# Nanobody substitutions against YceD

The target was the large ribosomal RNA subunit accumulation protein YceD from Burkholderiales.

Target sequence: MKARTWAPRKLDIGAFIESGESLSGETAVADLARLAEGLAQDADLSALPPVRWQAVGRTVPQRVGAPQRWLDLRAEGEFAWECQRCLHAVTLPVAIERSIRFVADEAAAAELDADSDDDVLAMARQFDLIELVEDELIMASPIVPRHDRCPTDVERHMRSEDDDSADAEESAESGERKNPFAVLAQLKKGGS

Starting nanobody, numbered sequentially: EVQLVESGGGLVQPGGSLRLSCTASGMIFSNPTMGWYRQAPGNQRELAATIWSERLINYADSVKGRFTISRDKNTVYLQMNSLKPEDTAVYYCHLINFRRNELAIDYWGQGTQVTVSS

Structure prediction before any mutation:
Amino acid sequence: MKARTWAPRKLDIGAFIESGESLSGETAVADLARLAEGLAQDADLSALPPVRWQAVGRTVPQRVGAPQRWLDLRAEGEFAWECQRCLHAVTLPVAIERSIRFVADEAAAAELDADSDDDVLAMARQFDLIELVEDELIMASPIVPRHDRCPTDVERHMRSEDDDSADAEESAESGERKNPFAVLAQLKKGGS
Amino acid sequence: EVQLVESGGGLVQPGGSLRLSCTASGMIFSNPTMGWYRQAPGNQRELAATIWSERLINYADSVKGRFTISRDKNTVYLQMNSLKPEDTAVYYCHLINFRRNELAIDYWGQGTQVTVSS
């Protein structure tokens, strides 16, 4: 315990990665304000388990130049979204596992990001790791959250021609999200 | 304080199997995350497998389909099948002891050697 000097919301990300250490913790859903805004209006945030996360610093040697800097990030949570079918809350799990490369500045990050599938971010001396965890969980959230079977299935016995489950399969590709969070909804649809 | 004791390592031929186990004692907090990391000579420690909760299991791509992690209370197991020379490493048991409203505490075992050679 004595060796933990890292502040997850003001993390010197370069020093952390080069240390090769890991940092783990829990963050209450109520402390993730942007993620919480997308949950069902009547969700009891205090009843949800906290988000559990881990970040591990890793360097990878190269033949030429300085070692690559990597952050291996994992997180999990359970969130109560508004079911898009019945409009009652549905609790669904979300988990992420990402490897993120850090480079010296934004210009280098943009160049590398264009050439590879890897996520690349610029170094920062006061990096907010919890904000990154929140961003990743928002991005991984279900696009069309719904129950397997709604608690009251009175409205689902009759409909065929305007059923949005059939009409929406074209827009629901892997990784694409049309949730109430502004980031992806703003990109896909006007009015979010 | 938490202590982790690994067992089950050894020497095996390529294509063979081993089963690692790790028992945690002295647990103070509930619902820890347990897993296995490995370190080959000259490399940094890398994730092999974790079990976050009873339903959330993660594997490194290099072991997916060949390794299976499982857990019984405070004992975690790693079944390693179709072993390759590249799997040669010291395998470390890892436990994350989560605390309410504080940073979690990471615990590591002493490691058990796995050697895959013809």
């Amino acid at each position: 315990m004595k060796a933990r000097t890292w502040a997850p919301r003001k993390l010197d990300i370069g020093a952390f990665i080069e240390s090769g250490e890991s940092l783990s913790g829990e963050t209450a859903v109520a402390d993730l304000a942007r993620l919480a805004e997308g949950l069902a209006q009547d969700a009891d945030l205090s009843a949800l388990p906290p988000v559990r996360w881990q970040a591990v610093g890793r360097t990878v040697p190269q033949r030429v130049g300085a070692p690559q800097r990597w952050l291996d990030l994992r997180a999990e949570g359970e969130f109560a979204w508004e079911c898009q079918r019945c409009l009652h809350a549905v609790t669904l799990p979300v988990a992420i596992e990402r490897s993120i490369r850090f480079v010296a500045d934004e210009a280098a990050a943009a160049e590398l990001d264009a050439d590879s599938d890897d996520d690349v971010l610029a170094m920062a001396r006061q990096f907010d790791l919890i904000e990154l965890v929140e961003d990743e969980l928002i991005m991984a959230s279900p696009i069309v959250p719904r129950h397997d079977r709604c608690p009251t299935d009175v409205e689902r016995h009759m409909r065929s021609e305007d059923d949005d489950s059939a009409d929406a399969e074209e827009s629901a590709e892997s990784g694409e999200r049309k949730n109430p969070f502004a980031v992806l909804a703003q990109l896909k649809k006007g009015g979010s | 304080e938490v202590q982790l004791v690994e067992s089950g390592g050894g020497l095996v031929q390529p294509g063979g199997s081993l089963r690692l186990s790790c028992t945690a004692s002295g647990m103070i907090f509930s619902n820890p995350t347990m897993g296995w990391y490995r370190q080959a000579p000259g490399n940094q420690r890398e994730l092999a497998a974790t079990i976050w909760s009873e339903r959330l299991i993660n594997y490194a791509d290099s072991v997916k389909g060949r390794f299976t992690i499982s857990r019984d209370k405070n004992t975690v197991y790693l079944q390693m099948n179709s072993l390759k020379p590249e799997d040669t490493a010291v395998y470390y048991c890892h436990l994350i002891n989560f605390r309410r409203n504080e940073l979690a505490i990471d615990y590591w075992g002493q490691g058990t050697q796995v050697t895959v050679s013809s």

All structures and outcomes here were computed, not measured in an assay.

## Trial 1: N to Y at position 58

N58, in the binder's CDR2, only grazed target R74 and E97. With tyrosine, the predicted grip tightened, making this the best design so far. Y58 rested against R74, although binder I96 lost contact with target Q54. A broad ring probably suited arginine's flat end better than a short amide did.

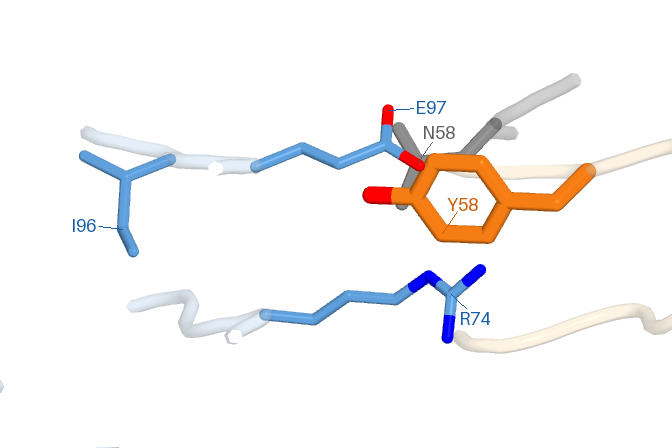
N to Y at 58 near target R74 and E97, with the old side chain gray, the new one orange and the target blue. Dashes in these pictures mark polar contacts in a single prediction; the text goes by what most predictions agree on, which may be fewer bonds.

## Trial 2: L to E at position 103

L103, in CDR3, nestled among target P8, L23 and W53. Glutamate proved strongly unfavorable for predicted binding, and no reliable complex emerged. Burying a charge in this hydrophobic patch was probably costly.

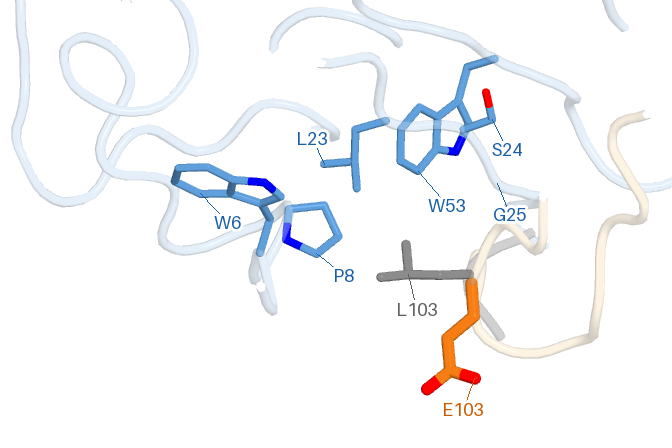
L to E at 103, overlaid on the earlier pose, near target P8, L23 and W53.

## Trial 3: S to D at position 53

S53, in CDR2, hydrogen-bonded to target E76. Aspartate kept predicted binding about steady and was not retained. D53 formed a salt bridge with target R52, which also gained a hydrogen bond from binder S30. Repulsion from nearby E76 may have canceled these gains.

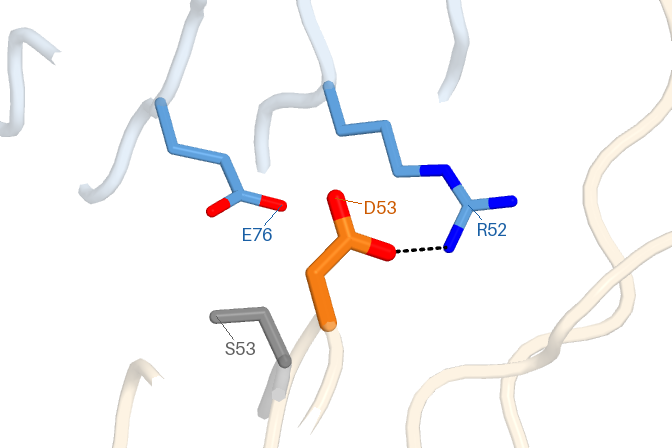
S to D at 53 near target R52 and E76.

## Trial 4: F to R at position 98

F98, in CDR3, lay against target G25, E26 and R52. Arginine badly undermined the modeled interaction, leaving the binder's placement uncertain. A positive charge beside R52 may have been unwelcome.

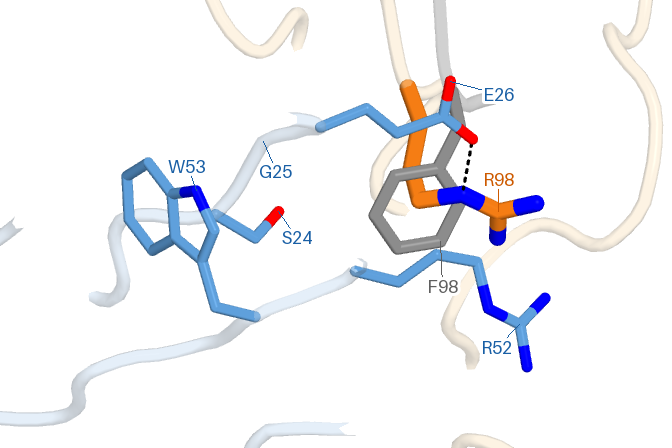
F to R at 98 near target G25, E26 and R52.

## Trial 5: R to D at position 55

R55, in CDR2, formed a salt bridge with target E78. With aspartate, the predicted grip loosened sharply, and no dependable arrangement was found. Reversing the charge presumably turned attraction into repulsion.

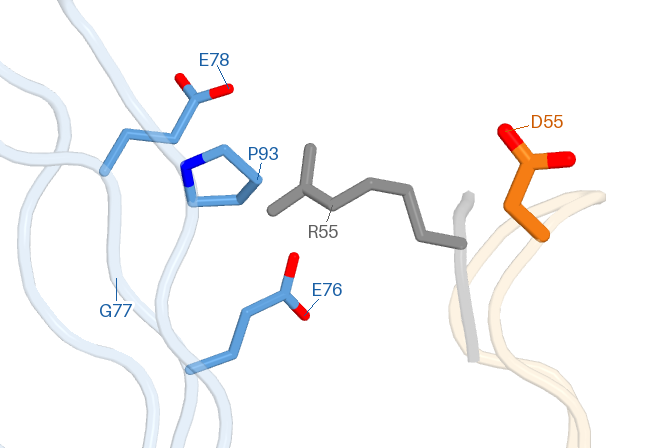
R to D at 55, overlaid on the earlier pose, near target E76 and E78.

## Trial 6: I to K at position 96

I96, in CDR3, touched target S24. Lysine was highly unfavorable for computed binding and gave no trustworthy complex. Its long, charged side chain may have been hard to accommodate against the target's strand.

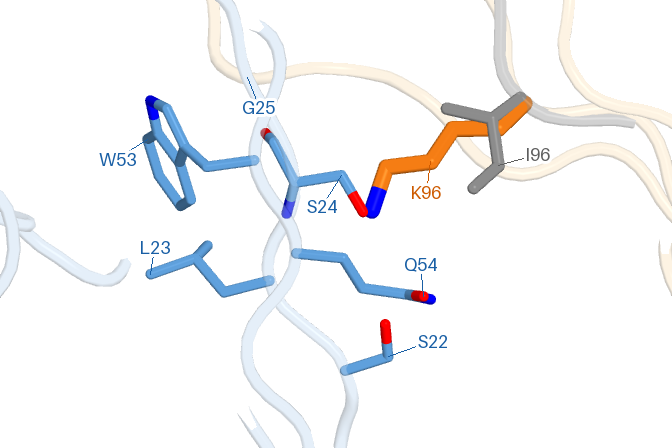
I to K at 96, overlaid on the earlier pose, near target S24 and Q54.

## Trial 7: A to T at position 104

A104, in CDR3, touched target S24 and shared a backbone hydrogen bond with it. Here threonine lowered predicted binding. T104 still touched S24, but the backbone bond disappeared, as did binder W52's contact with target R74. The branched side chain may have pushed the backbones apart.

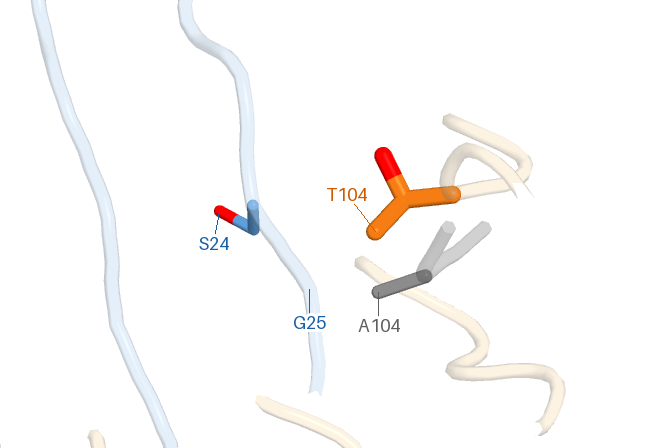
A to T at 104 near target S24 and G25.

## Trial 8: F to L at position 98

Leucine replaced the CDR3 ring lying against target G25, E26 and R52. The predicted strength of the interaction was essentially undisturbed, and F98 stayed. The binder adopted a different pose, with L98 against target P8, G25 and W53, so the tie did not show that the two residues played the same role.

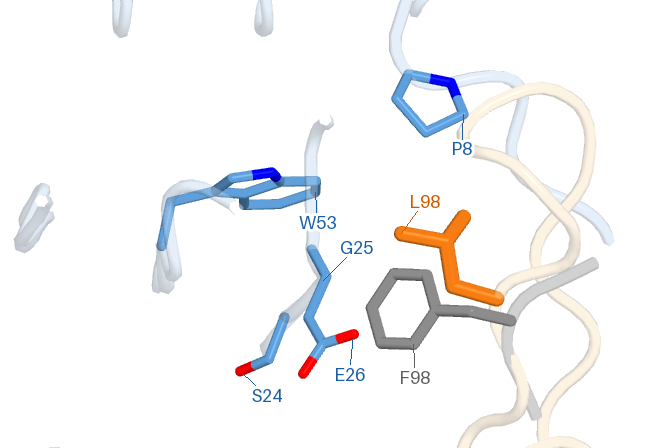
F to L at 98, with the old binder overlaid on the new pose, near target P8, G25 and W53.

## Trial 9: L to Y at position 56

L56, in CDR2, leaned on target E76. Tyrosine tightened the modeled grip and joined Y58 in the best design so far. Y56 kept the E76 contact and reached target A95, while binder I96 regained target Q54. The larger side chain probably covered more of the target's sheet.

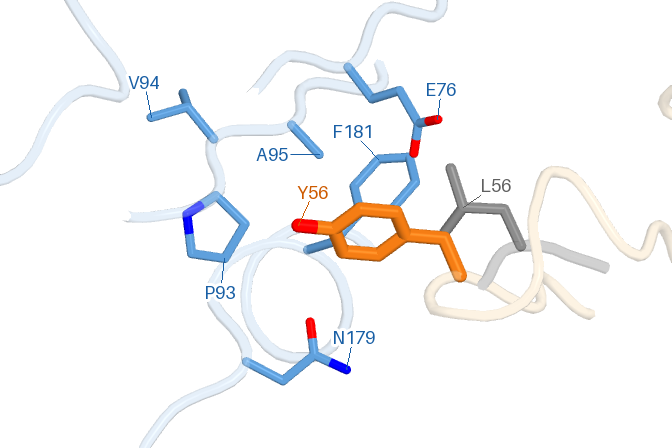
L to Y at 56 near target E76 and A95.

## Trial 10: I to L at position 96

I96, in CDR3, now rested on target Q54. Leucine was unfavorable for predicted binding. L96 touched target S24 instead. Binder W52 and F98 gained contacts, but hydrogen bonds from binder Q44 to the target T59 backbone and from binder D106 to target S22 vanished. Shape, beyond hydrophobicity alone, seemed to matter.

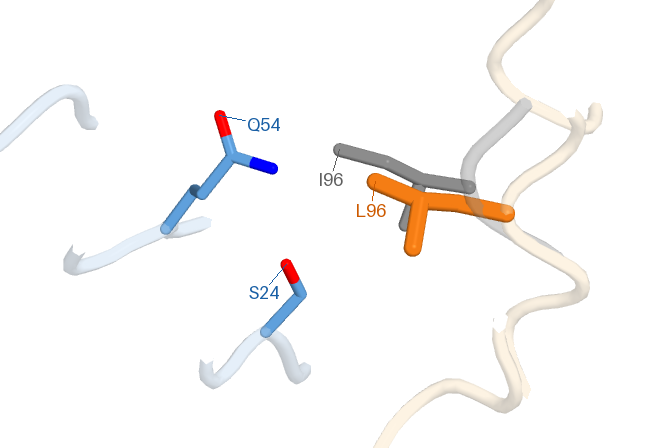
I to L at 96 near target S24 and Q54.

## Trial 11: S to N at position 53 and F to Y at position 98

S53 in CDR2 hydrogen-bonded to target E76, and F98 in CDR3 met target G25, E26 and R52. Together, the substitutions greatly lowered predicted binding, and the complex could not be modeled reliably. Both added bulk, but neither could be blamed individually.

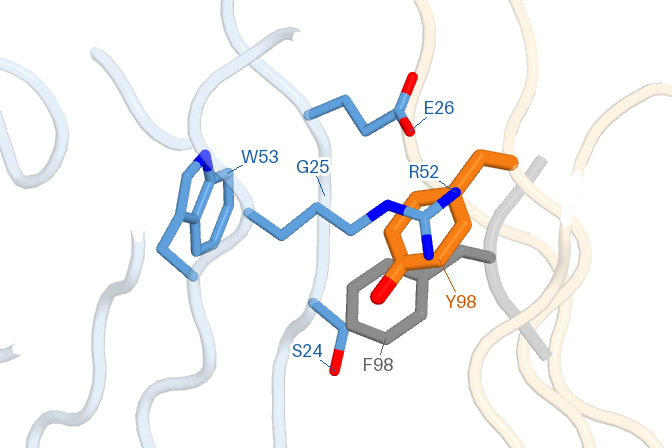
F to Y at 98 near target G25, E26 and R52.

## Trial 12: Y to R at position 58

Y58, in CDR2, now lay across target R74 and E97. Arginine severely undermined the predicted interaction. R58 touched both and formed a salt bridge with E97, but brought positive charge close to R74. Binder Q44 and I96 also lost contacts. Repulsion and loss of the ring probably outweighed the salt bridge.

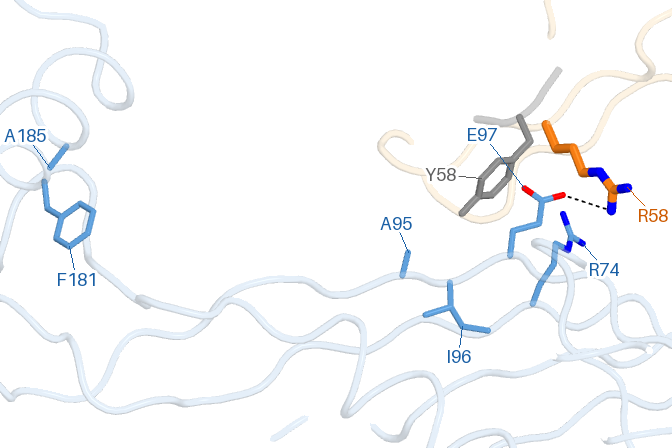
Y to R at 58 near target R74 and E97.

## Trial 13: F to Q at position 98

Glutamine replaced the CDR3 phenylalanine beside target G25, E26 and R52. The computed grip loosened greatly, with no credible placement for the binder. Like arginine, this flexible polar side chain may have been a poor substitute for a compact ring.

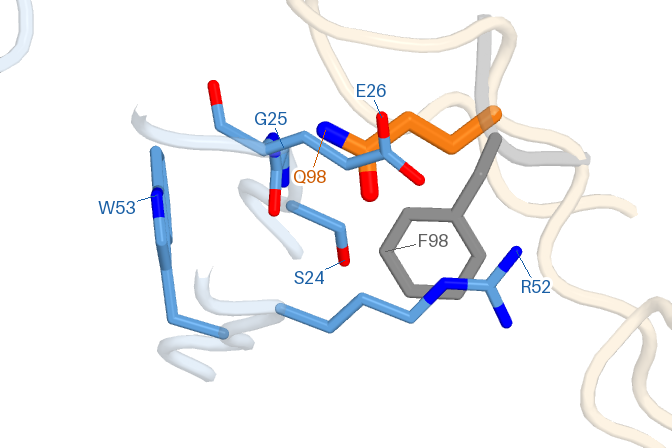
F to Q at 98, overlaid on the earlier pose, near target G25, E26 and R52.

## Trial 14: F to H at position 98 and D to E at position 106

In CDR3, F98 contacted target G25, E26 and R52, while D106 hydrogen-bonded to target S22. The pair was favorable for predicted binding, and both entered the best design so far.

H98 retained contact with R52. E106 lay against S22 and hydrogen-bonded to it and to target S24, including the S24 backbone. Binder W52 gained a hydrogen bond to target Q54 and contact with A75, and binder Q44 bonded to target T59. Glutamate's extra reach plausibly helped, but neither substitution was tested alone.

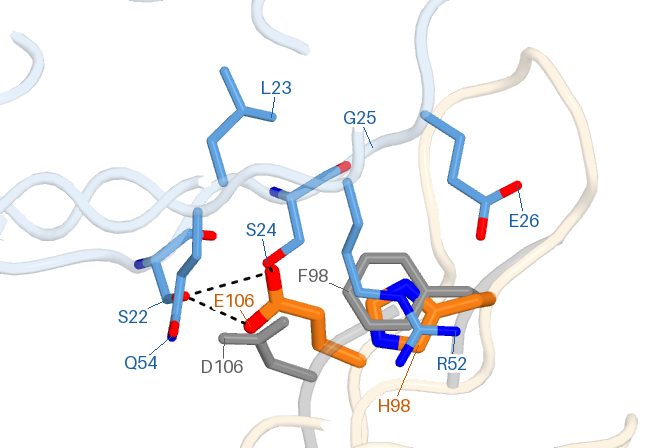
F to H at 98 and D to E at 106 near target S22, S24 and R52.

## Trial 15: S to A at position 30 and N to S at position 101

S30 in CDR1 had no consistent target contact, while N101 in CDR3 touched target A28. Here the pair sharply lowered predicted binding. A30 remained unengaged, and S101 only brushed target E26. Binder W52 lost its Q54 hydrogen bond and A75 contact, although it and H98 gained bonds to target R52. These shifts did not clearly explain so large a drop or single out either substitution.

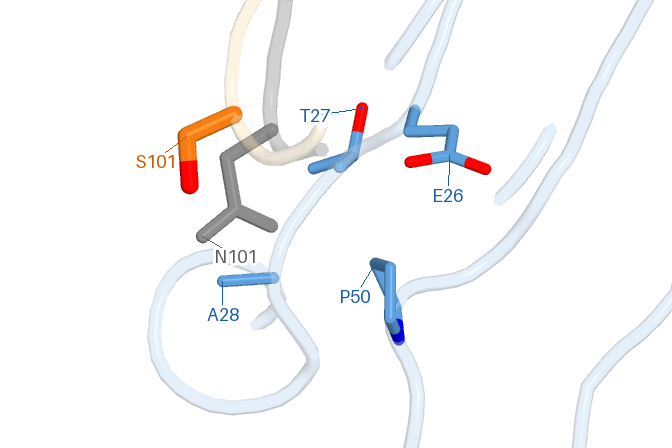
N to S at 101 near target E26 and A28.

## Trial 16: Y to S at position 58

Serine replaced the CDR2 tyrosine spanning target R74 and E97. The modeled interaction was heavily undermined. S58 hydrogen-bonded to E97, and binder H98 to target R52, but binder W52 lost contact with target R52 and W53 and its hydrogen bond to Q54. Serine was probably too small to cover R74 or keep W52 seated.

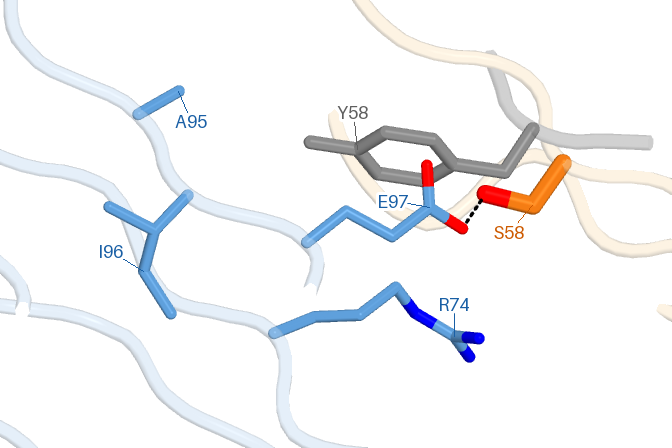
Y to S at 58 near target R74 and E97.

## Trial 17: R to M at position 55 and Y to K at position 58

In CDR2, R55 now formed salt bridges with target E76 and E78 and touched P93, while Y58 covered target R74 and E97. The predicted grip loosened drastically, and no convincing complex formed. Losing the salt bridges, placing lysine near R74, or both could have been responsible.

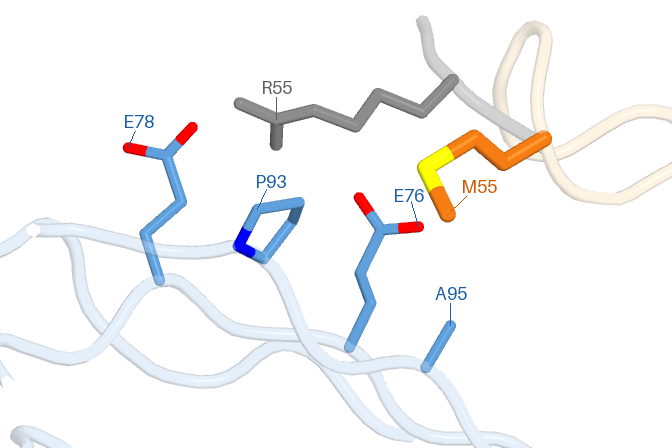
R to M at 55 near target E76, E78 and P93.

## Trial 18: Y to L at position 58

Leucine replaced the CDR2 ring over target R74 and E97. It was very unfavorable for predicted binding. L58 touched only R74, and binder W52 lost its hydrogen bond to target Q54, though H98 gained one to target R52. Hydrophobicity apparently could not replace tyrosine's flat shape and reach.

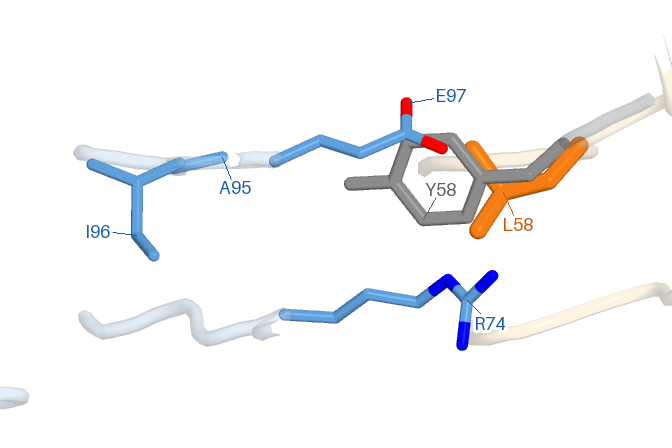
Y to L at 58 near target R74 and E97.

## The resulting design

The best design overall came from trial 14 and carried L to Y at 56, N to Y at 58, F to H at 98 and D to E at 106. It was predicted to bind far better than the start, with a confidently modeled interface.

Final sequence: EVQLVESGGGLVQPGGSLRLSCTASGMIFSNPTMGWYRQAPGNQRELAATIWSERYIYYADSVKGRFTISRDKNTVYLQMNSLKPEDTAVYYCHLINHRRNELAIEYWGQGTQVTVSS

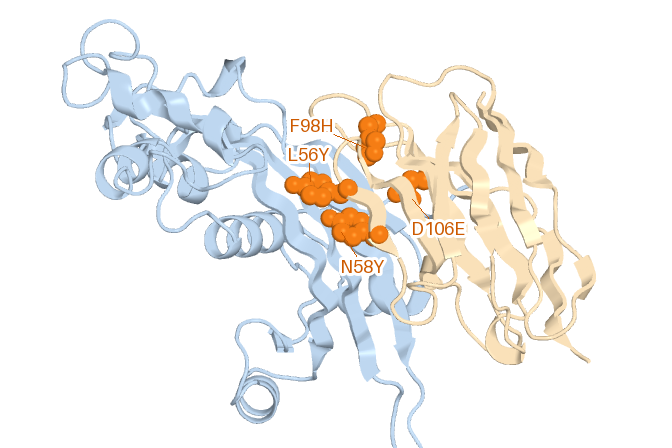
The final complex, with the target pale blue, the binder pale orange and the substituted side chains as orange spheres.

## What this target wants from a binder

In CDR2, the predictions favored tyrosines at 56 and 58, over target E76/A95 and R74/E97, and positively charged R55 facing E76 and E78. Binder W52, never substituted, spanned target R52 to Q54 and R74 to E76, and several setbacks coincided with losses among its contacts.

In CDR3, they favored hydrophobic L103 against target P8, L23 and W53, isoleucine at 96, and a small residue at 104 that preserved backbone pairing with target S24. H98 beside target R52 and E106 reaching S22 and S24 were favored as a pair.

The predictions argued against negative charge at 55 or 103, lysine or leucine at 96, arginine or glutamine at 98, threonine at 104, and giving up the ring at 58. A new salt bridge brought no predicted gain at either 53 or 58, where it also put like charges close together.